# Side-chain replacements in a minibinder against the ferric uptake regulation protein

## Starting design

The starting design is an 89-residue minibinder with no reliably modelled position on its target, the ferric uptake regulation protein from Burkholderiales. All structures and binding outcomes here are computed, and none has been tested experimentally.

Target sequence: MKIPATQPVKVALPKLANNLLETSGIRNTDARRNVLTMLLGANRALTHLEVQEDFPSMDRVTLYRTLDCLTEAGLIHKISGDDRVFRYSASHEVHTQGAPQQHQHGHFKCTRCTRVFCLTGTEAPLALQKQLQHSLQATLGNGFQSHEIELTIKGWCASCAQT

Starting binder sequence: MKVSERKRKRAPPLEFLTIRIRFRFQHRGRDGTATLTFRFTDGGDDIYVSVTVDSSDDDDDVAVFLKLILELFPAILDFFRKVRRKLDR

Predicted starting complex, target first:
């Protein structure tokens, strides 16, 4: 007996994207919802071309504007790759209202294939960032004002490590 | 090639895992970037740590970030162990 196709991950992503857009204050258009749904399901940050491949009928200008709008709303974030090509990924804490949580930007960059994976959905990157913020607060008496903390891990991704 | 159920060939061990943490900061009207780098060898518990501060030649900034490294070390070690488990040797 197969488990019924009630695995909620696939069904939940379009609903999650819809909820995120409804609470974000930007208009819930088909383009925004479909692109956000795709990025929520991706296991890595995708280039503009990779996103375009899944939306071949979408006008290129519309896709750029959609990505910009989602970025400004804090629902996705833009990452510079080591190959100088920007990539996009859904923001951390997708269950949470708002852009304020998006200042955490942990990334795993594969040194073989240059793919960029976001360290989301695990507690380890969030715990480290909280510790960083705590330690910075303890030392800010030295006149430092933190603007941004980036966490980057480099290594081989699972695919590259198996070949 | 499920029939040949290839034993996963031993991928080369990860020679090292590098964790790089970059801070952008503003101190006394100066913008700066500090980079903390932790390199872990796959075969042992050795951790190489470096700090680089790109700001107007203020050695006091380096000392602050070196102190920060010491405070962060337990969390970074815990994070490293979790990443190693996920990479599946």
């Amino acid at each position: 007996m197969k488990i019924p196709a009630t695995q909620p991950v696939k069904v939940a992503l379009p609903k999650l994207a819809n909820n995120l857009l409804e609470t974000s204050g930007i208009r819930n258009t088909d383009a925004r919802r479909n692109v956000l749904t795709m990025l929520l399901g991706a296991n890595r940050a995708l280039t503009h071309l990779e996103v375009q491949e899944d939306f071949p009928s979408m006008d290129r200008v519309t896709l750029y504007r959609t990505l910009d709008c989602l970025t400004e709303a804090g629902l996705i974030h833009k990452i510079s790759g080591d190959d100088r090509v920007f990539r996009y990924s859904a923001s951390h804490e997708v269950h949470t209202q708002g852009a304020p949580q998006q200042h955490q930007h942990g990334h795993f960059k594969c040194t073989r294939c240059t793919r960029v994976f976001c360290l989301t959905g695990t507690e380890a990157p969030l715990a480290l960032q909280k510790q960083l913020q705590h330690s910075l607060q303890a030392t800010l008496g030295n006149g430092f004002q933190s603007h941004e903390i980036e966490l980057t891990i480099k290594g081989w991704c699972a695919s590259c490590a198996q070949t | 090639m499920k029939v040949s159920e290839r034993k996963r060939k031993r991928a080369p061990p990860l020679e090292f895992l590098t964790i790089r943490i970059r801070f952008r900061f503003q101190h006394r009207g100066r913008d700066g970037t500090a980079t903390l780098t932790f390199r872990f060898t796959d075969g042992g518990d050795d951790i190489y740590v470096s700090v680089t501060v790109d700001s107007s030649d203020d050695d006091d900034d380096v000392a602050v970030f070196l102190k920060l490294i010491l405070e962060l070390f337990p969390a970074i070690l815990d994070f490293f162990r979790k990443v190693r488990r996920k990479l599946d040797r």

Each step makes several replacements in the current lead, the best design up to that point. They are carried forward only if the variant is predicted to outperform it.

## The binder's first strand and second helix

Step 1. If we introduce p.Ile21Asn, p.His27Tyr and p.Phe79Leu, the prediction is looser binding. Neither design settles into a dependable pose, so contacts cannot explain the difference.

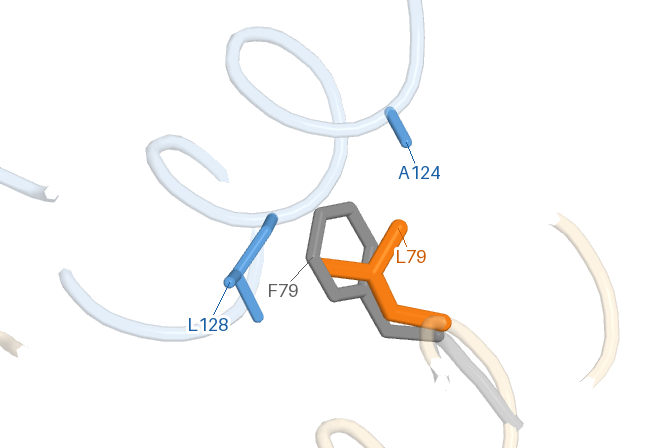
Binder p.Phe79Leu near target Ala124 and Leu128, with the old binder laid onto the new pose, the old side chain gray, the new one orange and target residues blue. Dashes in these pictures mark polar contacts in a single prediction; a bond that most other predictions lack is treated as absent in the text.

Step 2. Together, p.Phe23Leu, p.Phe25Gln and p.Arg28Met are expected to weaken the complex. These changes in the first strand and following loop again leave the placement uncertain, and the starting design remains the current lead.

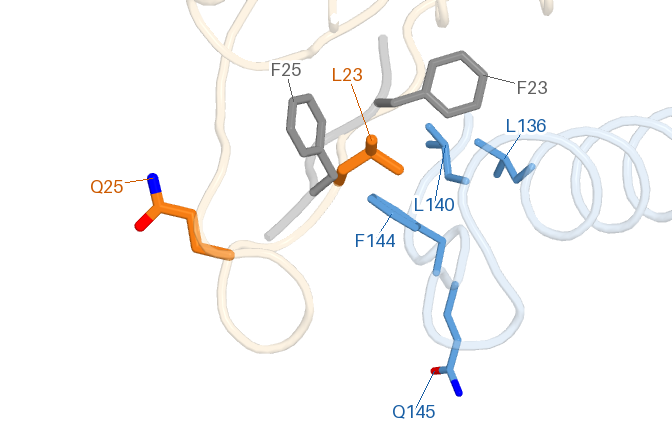
Binder p.Phe23Leu and p.Phe25Gln near target Leu136, Leu140, Phe144 and Gln145, with the old binder laid onto the new pose.

Step 3. The set p.Arg8Tyr, p.Phe23Leu, p.Gln26Thr and p.Phe79Leu is likely to be highly beneficial for binding, and is carried forward. A defined pose emerges. Binder Thr26 pairs its backbone with target Gln145, and both hydrogen-bonds to and rests against target His147. Binder Leu23 meets target Ser146, while Leu79, on the second helix, makes hydrophobic contact with target Leu151 and Ile153. Binder Tyr8 has no lasting contact. Both leucines also appeared in unsuccessful sets, so any benefit from them seems to depend on context.

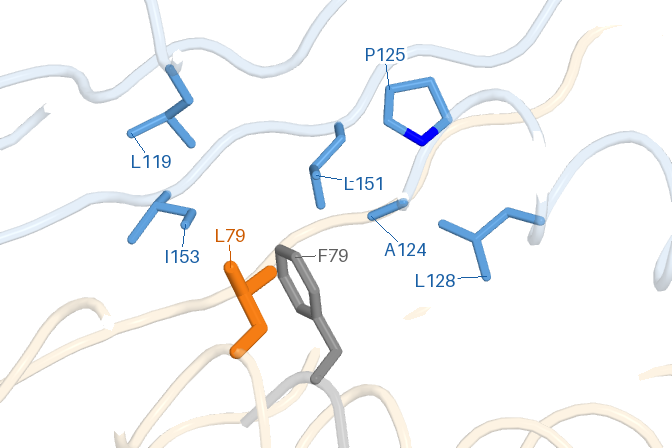
Binder p.Phe79Leu among target Pro125, Leu128, Leu151 and Ile153.

## The start of the strand and the binder's C-terminal end

Step 4. Combining p.Phe16Tyr, p.Leu17Met and p.Lys86Gln boosts predicted affinity, and the variant becomes the current lead. Binder residue 16 still grazes target Lys154 and Gly155, and Met17 lies against target Ile153 as leucine did. Binder residue 86 trades contact with target Pro4 for a light touch on Leu119, Gly121 and Thr122. These modest shifts do not clearly explain the gain.

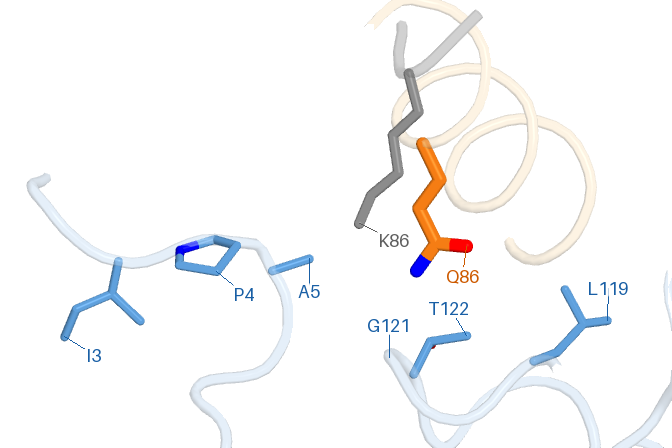
Binder p.Lys86Gln with target Pro4, Leu119, Gly121 and Thr122.

Step 5. The variant with p.Thr18Glu, p.Asp88Met and p.Arg89Gln shows improved binding in the model, and is adopted. Binder Asp88 had no stable partner, whereas Met88 nestles against target Phe108, Gly155 and Trp156, a largely nonpolar surface suited to its flexible, uncharged side chain. Binder Glu18 keeps the backbone hydrogen bond to target Lys154, and binder Arg20 no longer sits close to that like charge. Binder residue 89 shifts its faint contact from target Gln162 to Ala158. Added packing and reduced repulsion may both contribute.

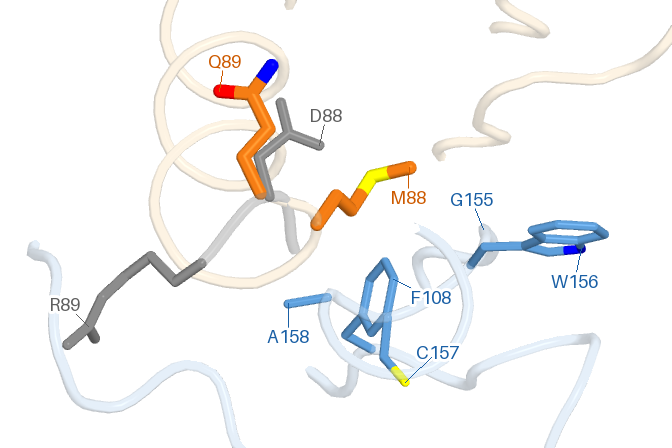
Binder p.Asp88Met and p.Arg89Gln near target Phe108, Gly155, Trp156 and Ala158, with the old binder laid onto the new pose.

## The helix face and the strand beside it

Step 6. Predicted binding with p.Glu18Val, p.Arg22Val, p.Ala75Thr and p.Leu79Met worsens sharply. Both valines preserve backbone pairing, and binder Thr75 gains packing on target Leu128 and a hydrogen bond to Gln131. However, binder Met79 exchanges target Pro125 for Ala124 and Leu128, while binder Leu87 and Met88 lose target Phe117 and Phe108, respectively. The new contacts may come at the cost of seating the helix end.

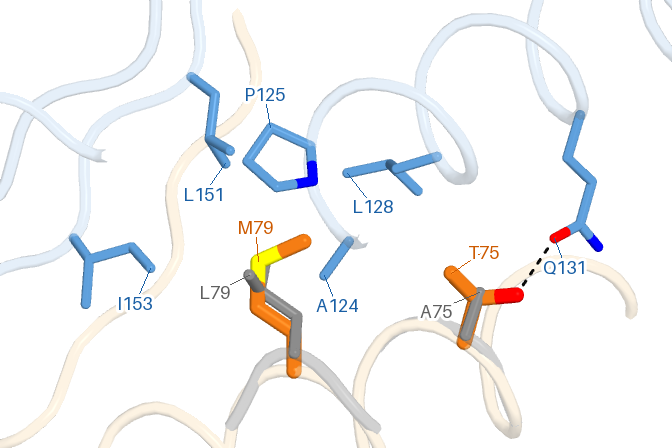
Binder p.Leu79Met and p.Ala75Thr with target Ala124, Pro125, Leu128 and Gln131.

Step 7. If we introduce p.Ile76Met, p.Leu79Met, p.Gln86Thr and p.Leu87Trp, we expect much looser binding. Binder Leu87 lay against target Phe108 and Phe117 and made a backbone hydrogen bond with Ala158. Tryptophan, perhaps too bulky here, only brushes target Trp156. Binder Met76 retains target Leu128, but Met79 loses target Leu151, Thr86 has no steady partner, and Arg28 loses its backbone bond to target Gly143.

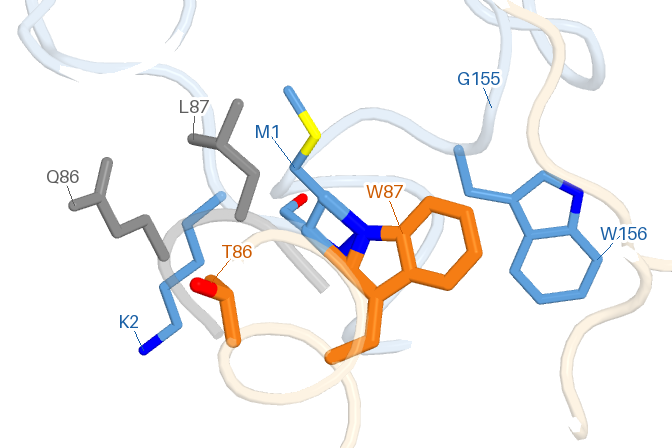
Binder p.Leu87Trp and p.Gln86Thr near target Met1, Lys2, Gly155 and Trp156, with the old binder laid onto the new pose.

Step 8. The replacements p.His27Tyr, p.Ala75Glu and p.Leu87Val are expected to weaken the complex. Binder Tyr27 adds target Gly143 to its contacts with Leu140 and Phe144, and binder Glu75 leans on target Gln131. Binder Val87 keeps target Phe108 and the Ala158 bond but loses Phe117, plausibly because valine is a carbon shorter than leucine.

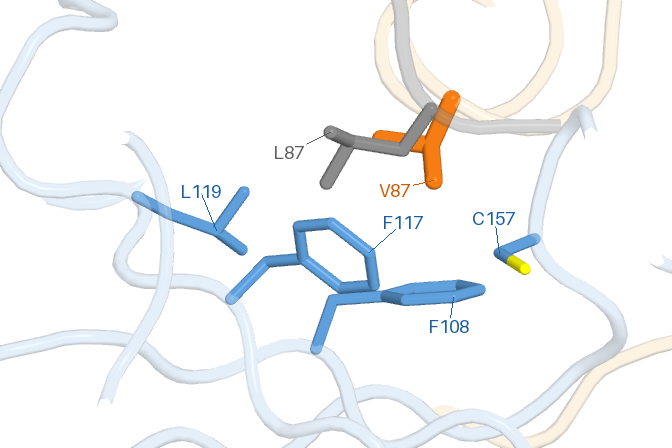
Binder p.Leu87Val with target Phe108, Phe117, Leu119 and Cys157.

Step 9. Relative to the current lead, p.His27Tyr, p.Leu68Val and p.Leu87Val are likely detrimental to binding. Binder Val68 covers target Ser135 and Leu136 as leucine did. Binder Val87 again misses target Phe117 and now loses the Ala158 bond, while Met88 leaves target Phe108. Because Tyr27 accompanies Val87 in both steps, their effects cannot be separated.

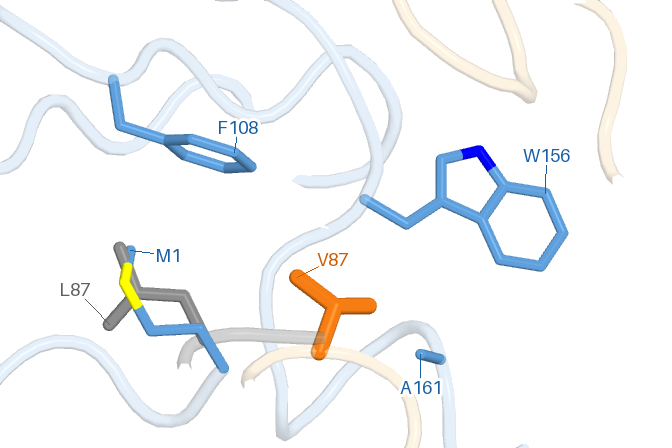
Binder p.Leu87Val near target Phe108, Trp156 and Ala161, with the old binder laid onto the new pose.

Step 10. Making p.Leu68Asn, p.Glu71Gly and p.Lys82Asn compromises predicted affinity. Binder Asn68 leaves target Ser135 and Leu136 to hydrogen-bond with Thr139. Binder Gly71 forfeits glutamate's hydrogen bonds to target Gln131 and Ser135, and glycine also tends to destabilize helices. Closer contact between binder Asn82 and target Ala124 apparently does not compensate.

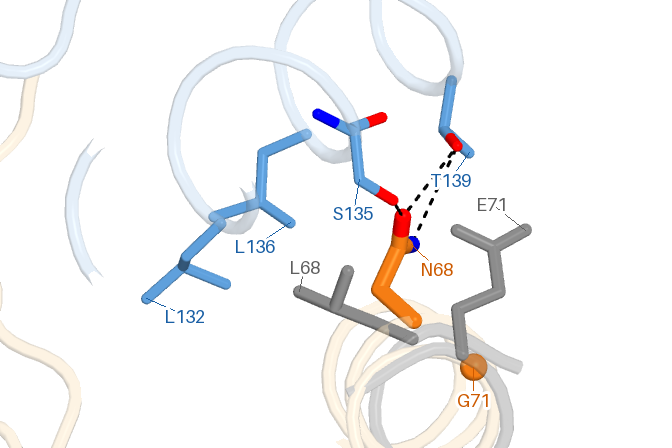
Binder p.Leu68Asn and p.Glu71Gly facing target Leu132, Ser135, Leu136 and Thr139.

## Side chains along the strand

Step 11. The variant with p.Ile19Phe, p.His27Ala, p.Leu72Ala and p.Gln86Asn shows greatly reduced binding in the model. No reliable pose remains. In the current lead, binder Ile19 rests on target Ile153, His27 on target Leu140 and Phe144, and Leu72 on target Gln131 and Leu132. Enlarging the first while truncating the others could spoil the fit in several places.

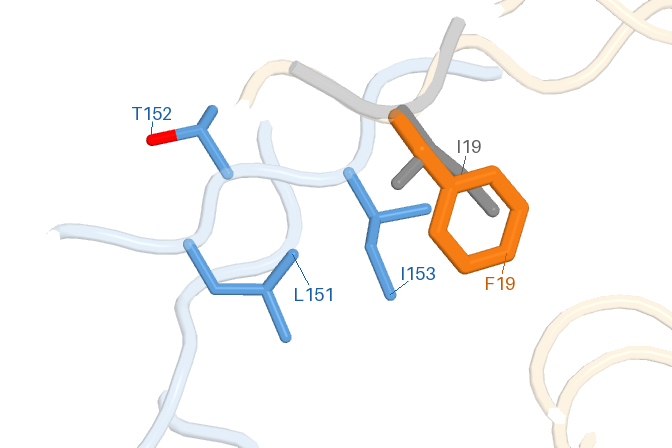
Binder p.Ile19Phe with target Leu151, Thr152 and Ile153.

Step 12. Computed binding with p.Met17Asp, p.Thr26Ile and p.His27Ile worsens markedly. Charged binder Asp17 abandons the hydrophobic target Ile153. Binder Ile26 keeps its backbone pairing and packing but lacks threonine's hydroxyl, and the hydrogen bond to target His147 disappears. Binder Ile27 preserves histidine's contacts, making positions 17 and 26 the more evident suspects.

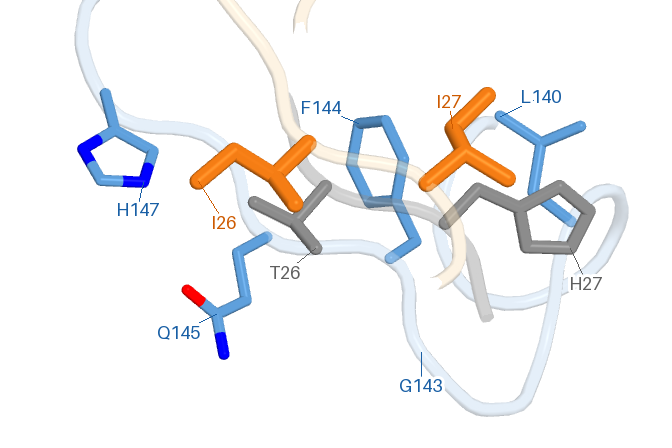
Binder p.Thr26Ile and p.His27Ile with target Leu140, Phe144, Gln145 and His147.

## The helix end and the paired strand edge

Step 13. If we introduce p.Val64Lys, p.Asp78Arg and p.Met88Tyr, the model gives looser binding. Binder Lys64 still lies on target Thr139 and Leu140, while Arg78 loses a marginal contact with target Ala124. Binder Tyr88 holds none of methionine's contacts, and neighboring Leu87 loses target Phe117 and the Ala158 bond. A rigid ring may fit this surface less readily than a flexible chain.

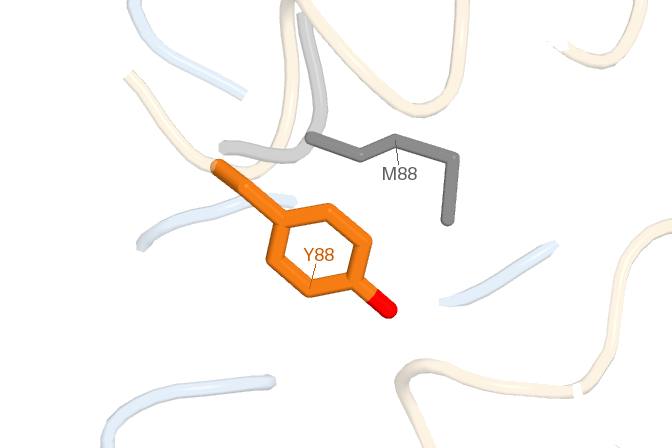
Binder p.Met88Tyr, with the old binder laid onto the new pose and no target residue near enough to draw.

Step 14. Together, p.Arg24Leu, p.Leu68Glu, p.Lys82Gln and p.Met88Val are expected to weaken the complex greatly. Binder Leu24 keeps backbone bonds to target His147 and Glu148 but cannot form arginine's salt bridge with Glu148. Binder Glu68 and Val88 both disengage from the target, and Gln82 stays peripheral. Losses of charge pairing and hydrophobic packing probably add up.

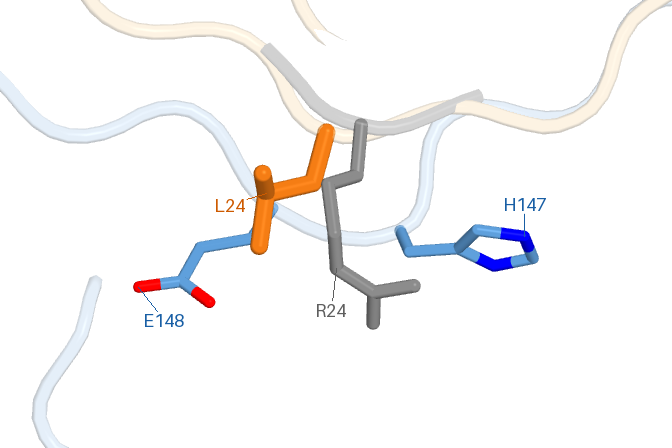
Binder p.Arg24Leu with target His147 and Glu148.

Step 15. The set p.Met17Ala, p.Arg24Met and p.Ile76Leu is likely to be highly detrimental to binding. Binder Met24 touches target Glu148, but without a positive charge it makes no salt bridge. Binder Ala17 appears too short to reach target Ile153. Binder Leu76 maintains contact with target Leu128, although binder Ile21 loses it.

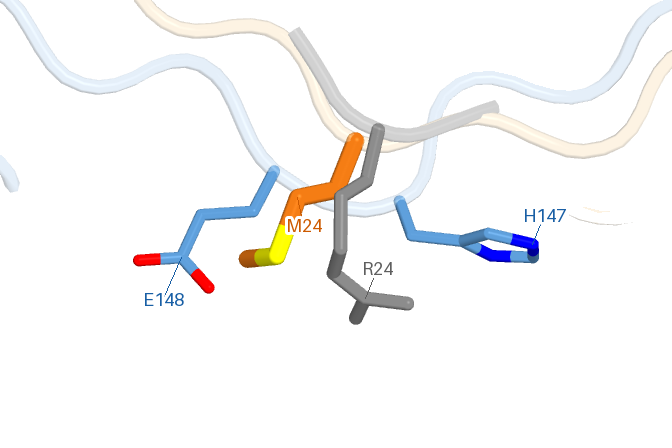
Binder p.Arg24Met with target His147 and Glu148.

Step 16. Combining p.Arg20Tyr, p.Ile21Phe, p.Leu68Met and p.Leu79Met severely compromises predicted affinity. Binder Tyr20 adds packing on target Thr152 and Lys154, Phe21 on target Leu132 and Leu151, and Met68 on target Leu132. Yet binder Met79 shifts from target Pro125, Leu151 and Ile153 to Ala124 and Leu128. Binder Val83 loses target Phe108, and the bonds from binder Glu71 to target Gln131 and binder Leu87 to target Ala158 vanish. The added bulk may displace the helix.

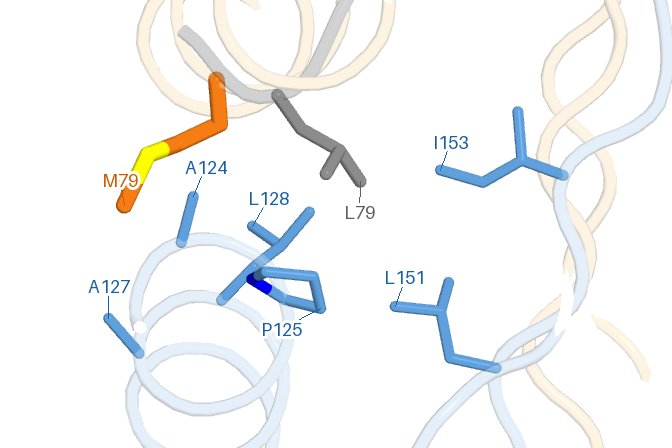
Binder p.Leu79Met among target Ala124, Pro125, Leu128, Leu151 and Ile153.

Step 17. The variant with p.Arg24Asp, p.Met88Leu and p.Gln89Met shows much reduced binding in the model. Binder Asp24 retains backbone pairing but sets a negative charge beside target Glu148, presumably turning attraction into repulsion. Neither binder Leu88 nor Met89 keeps a stable contact, so hydrophobicity alone seems insufficient at position 88.

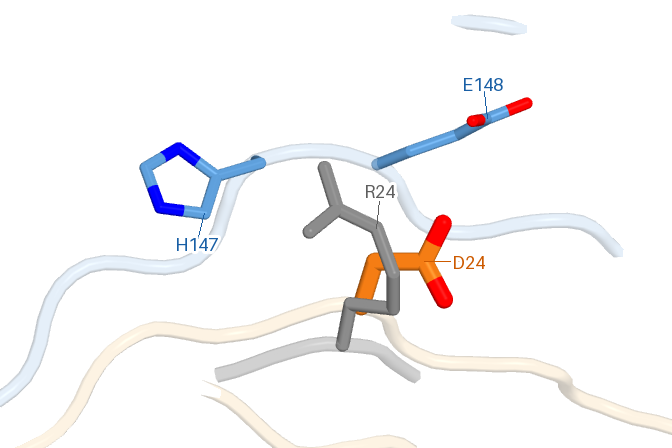
Binder p.Arg24Asp with target His147 and Glu148.

## What the target wants from a binder

The best design comes from step 5 and carries the replacements of steps 3, 4 and 5. It has a confidently modelled interface and far better predicted binding than the start.

Final binder sequence: MKVSERKYKRAPPLEYMEIRIRLRFTHRGRDGTATLTFRFTDGGDDIYVSVTVDSSDDDDDVAVFLKLILELFPAILDLFRKVRRQLMQ

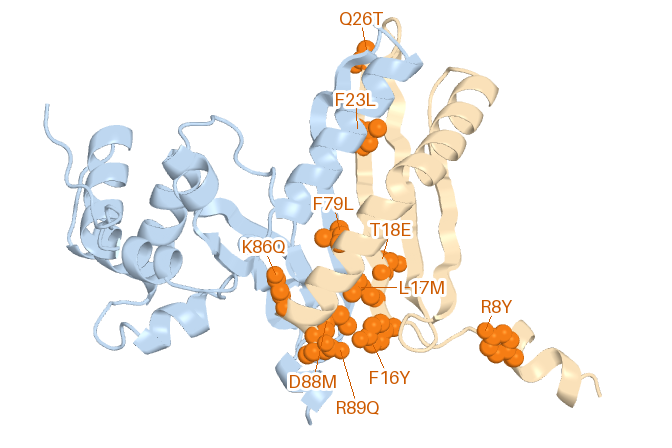
The final complex, with the target pale blue, the binder pale orange and side chains that differ from the start as orange spheres.

Since replacements were never tested singly, the preferences below are inferences. The predictions favor a binder strand whose backbone pairs, through residues 18, 20, 22, 24, 26 and 28, with the target's edge from Lys154 back to Gly143. Side chains matter even when that pairing survives. Binder Arg24 offers a positive charge to target Glu148, and Thr26 a hydroxyl to target His147. On the strand's other face, binder Met17, Ile19, Ile21, Leu23, Phe25 and His27 cover a mostly hydrophobic surface including target Ile153, Leu128, Leu136 and Phe144.

On the second helix, the predictions favor hydrophobic residues at binder positions 64, 65, 68, 72 and 76 along the target helix, with Glu71 bonding to target Gln131 and Ser135. Binder Leu79 suits target Pro125, Leu151 and Ile153, while binder Val83, Leu87 and Met88 gather around target Phe108, with Leu87 also reaching Phe117.

The models argue against neutral or acidic residues at binder position 24, small or charged ones at 17, polar ones at 68, methionine at 79, and valine or tryptophan at 87. At 88, only methionine among the residues tried holds the target. Extra local contacts are not favored when they come with a loosened helix end.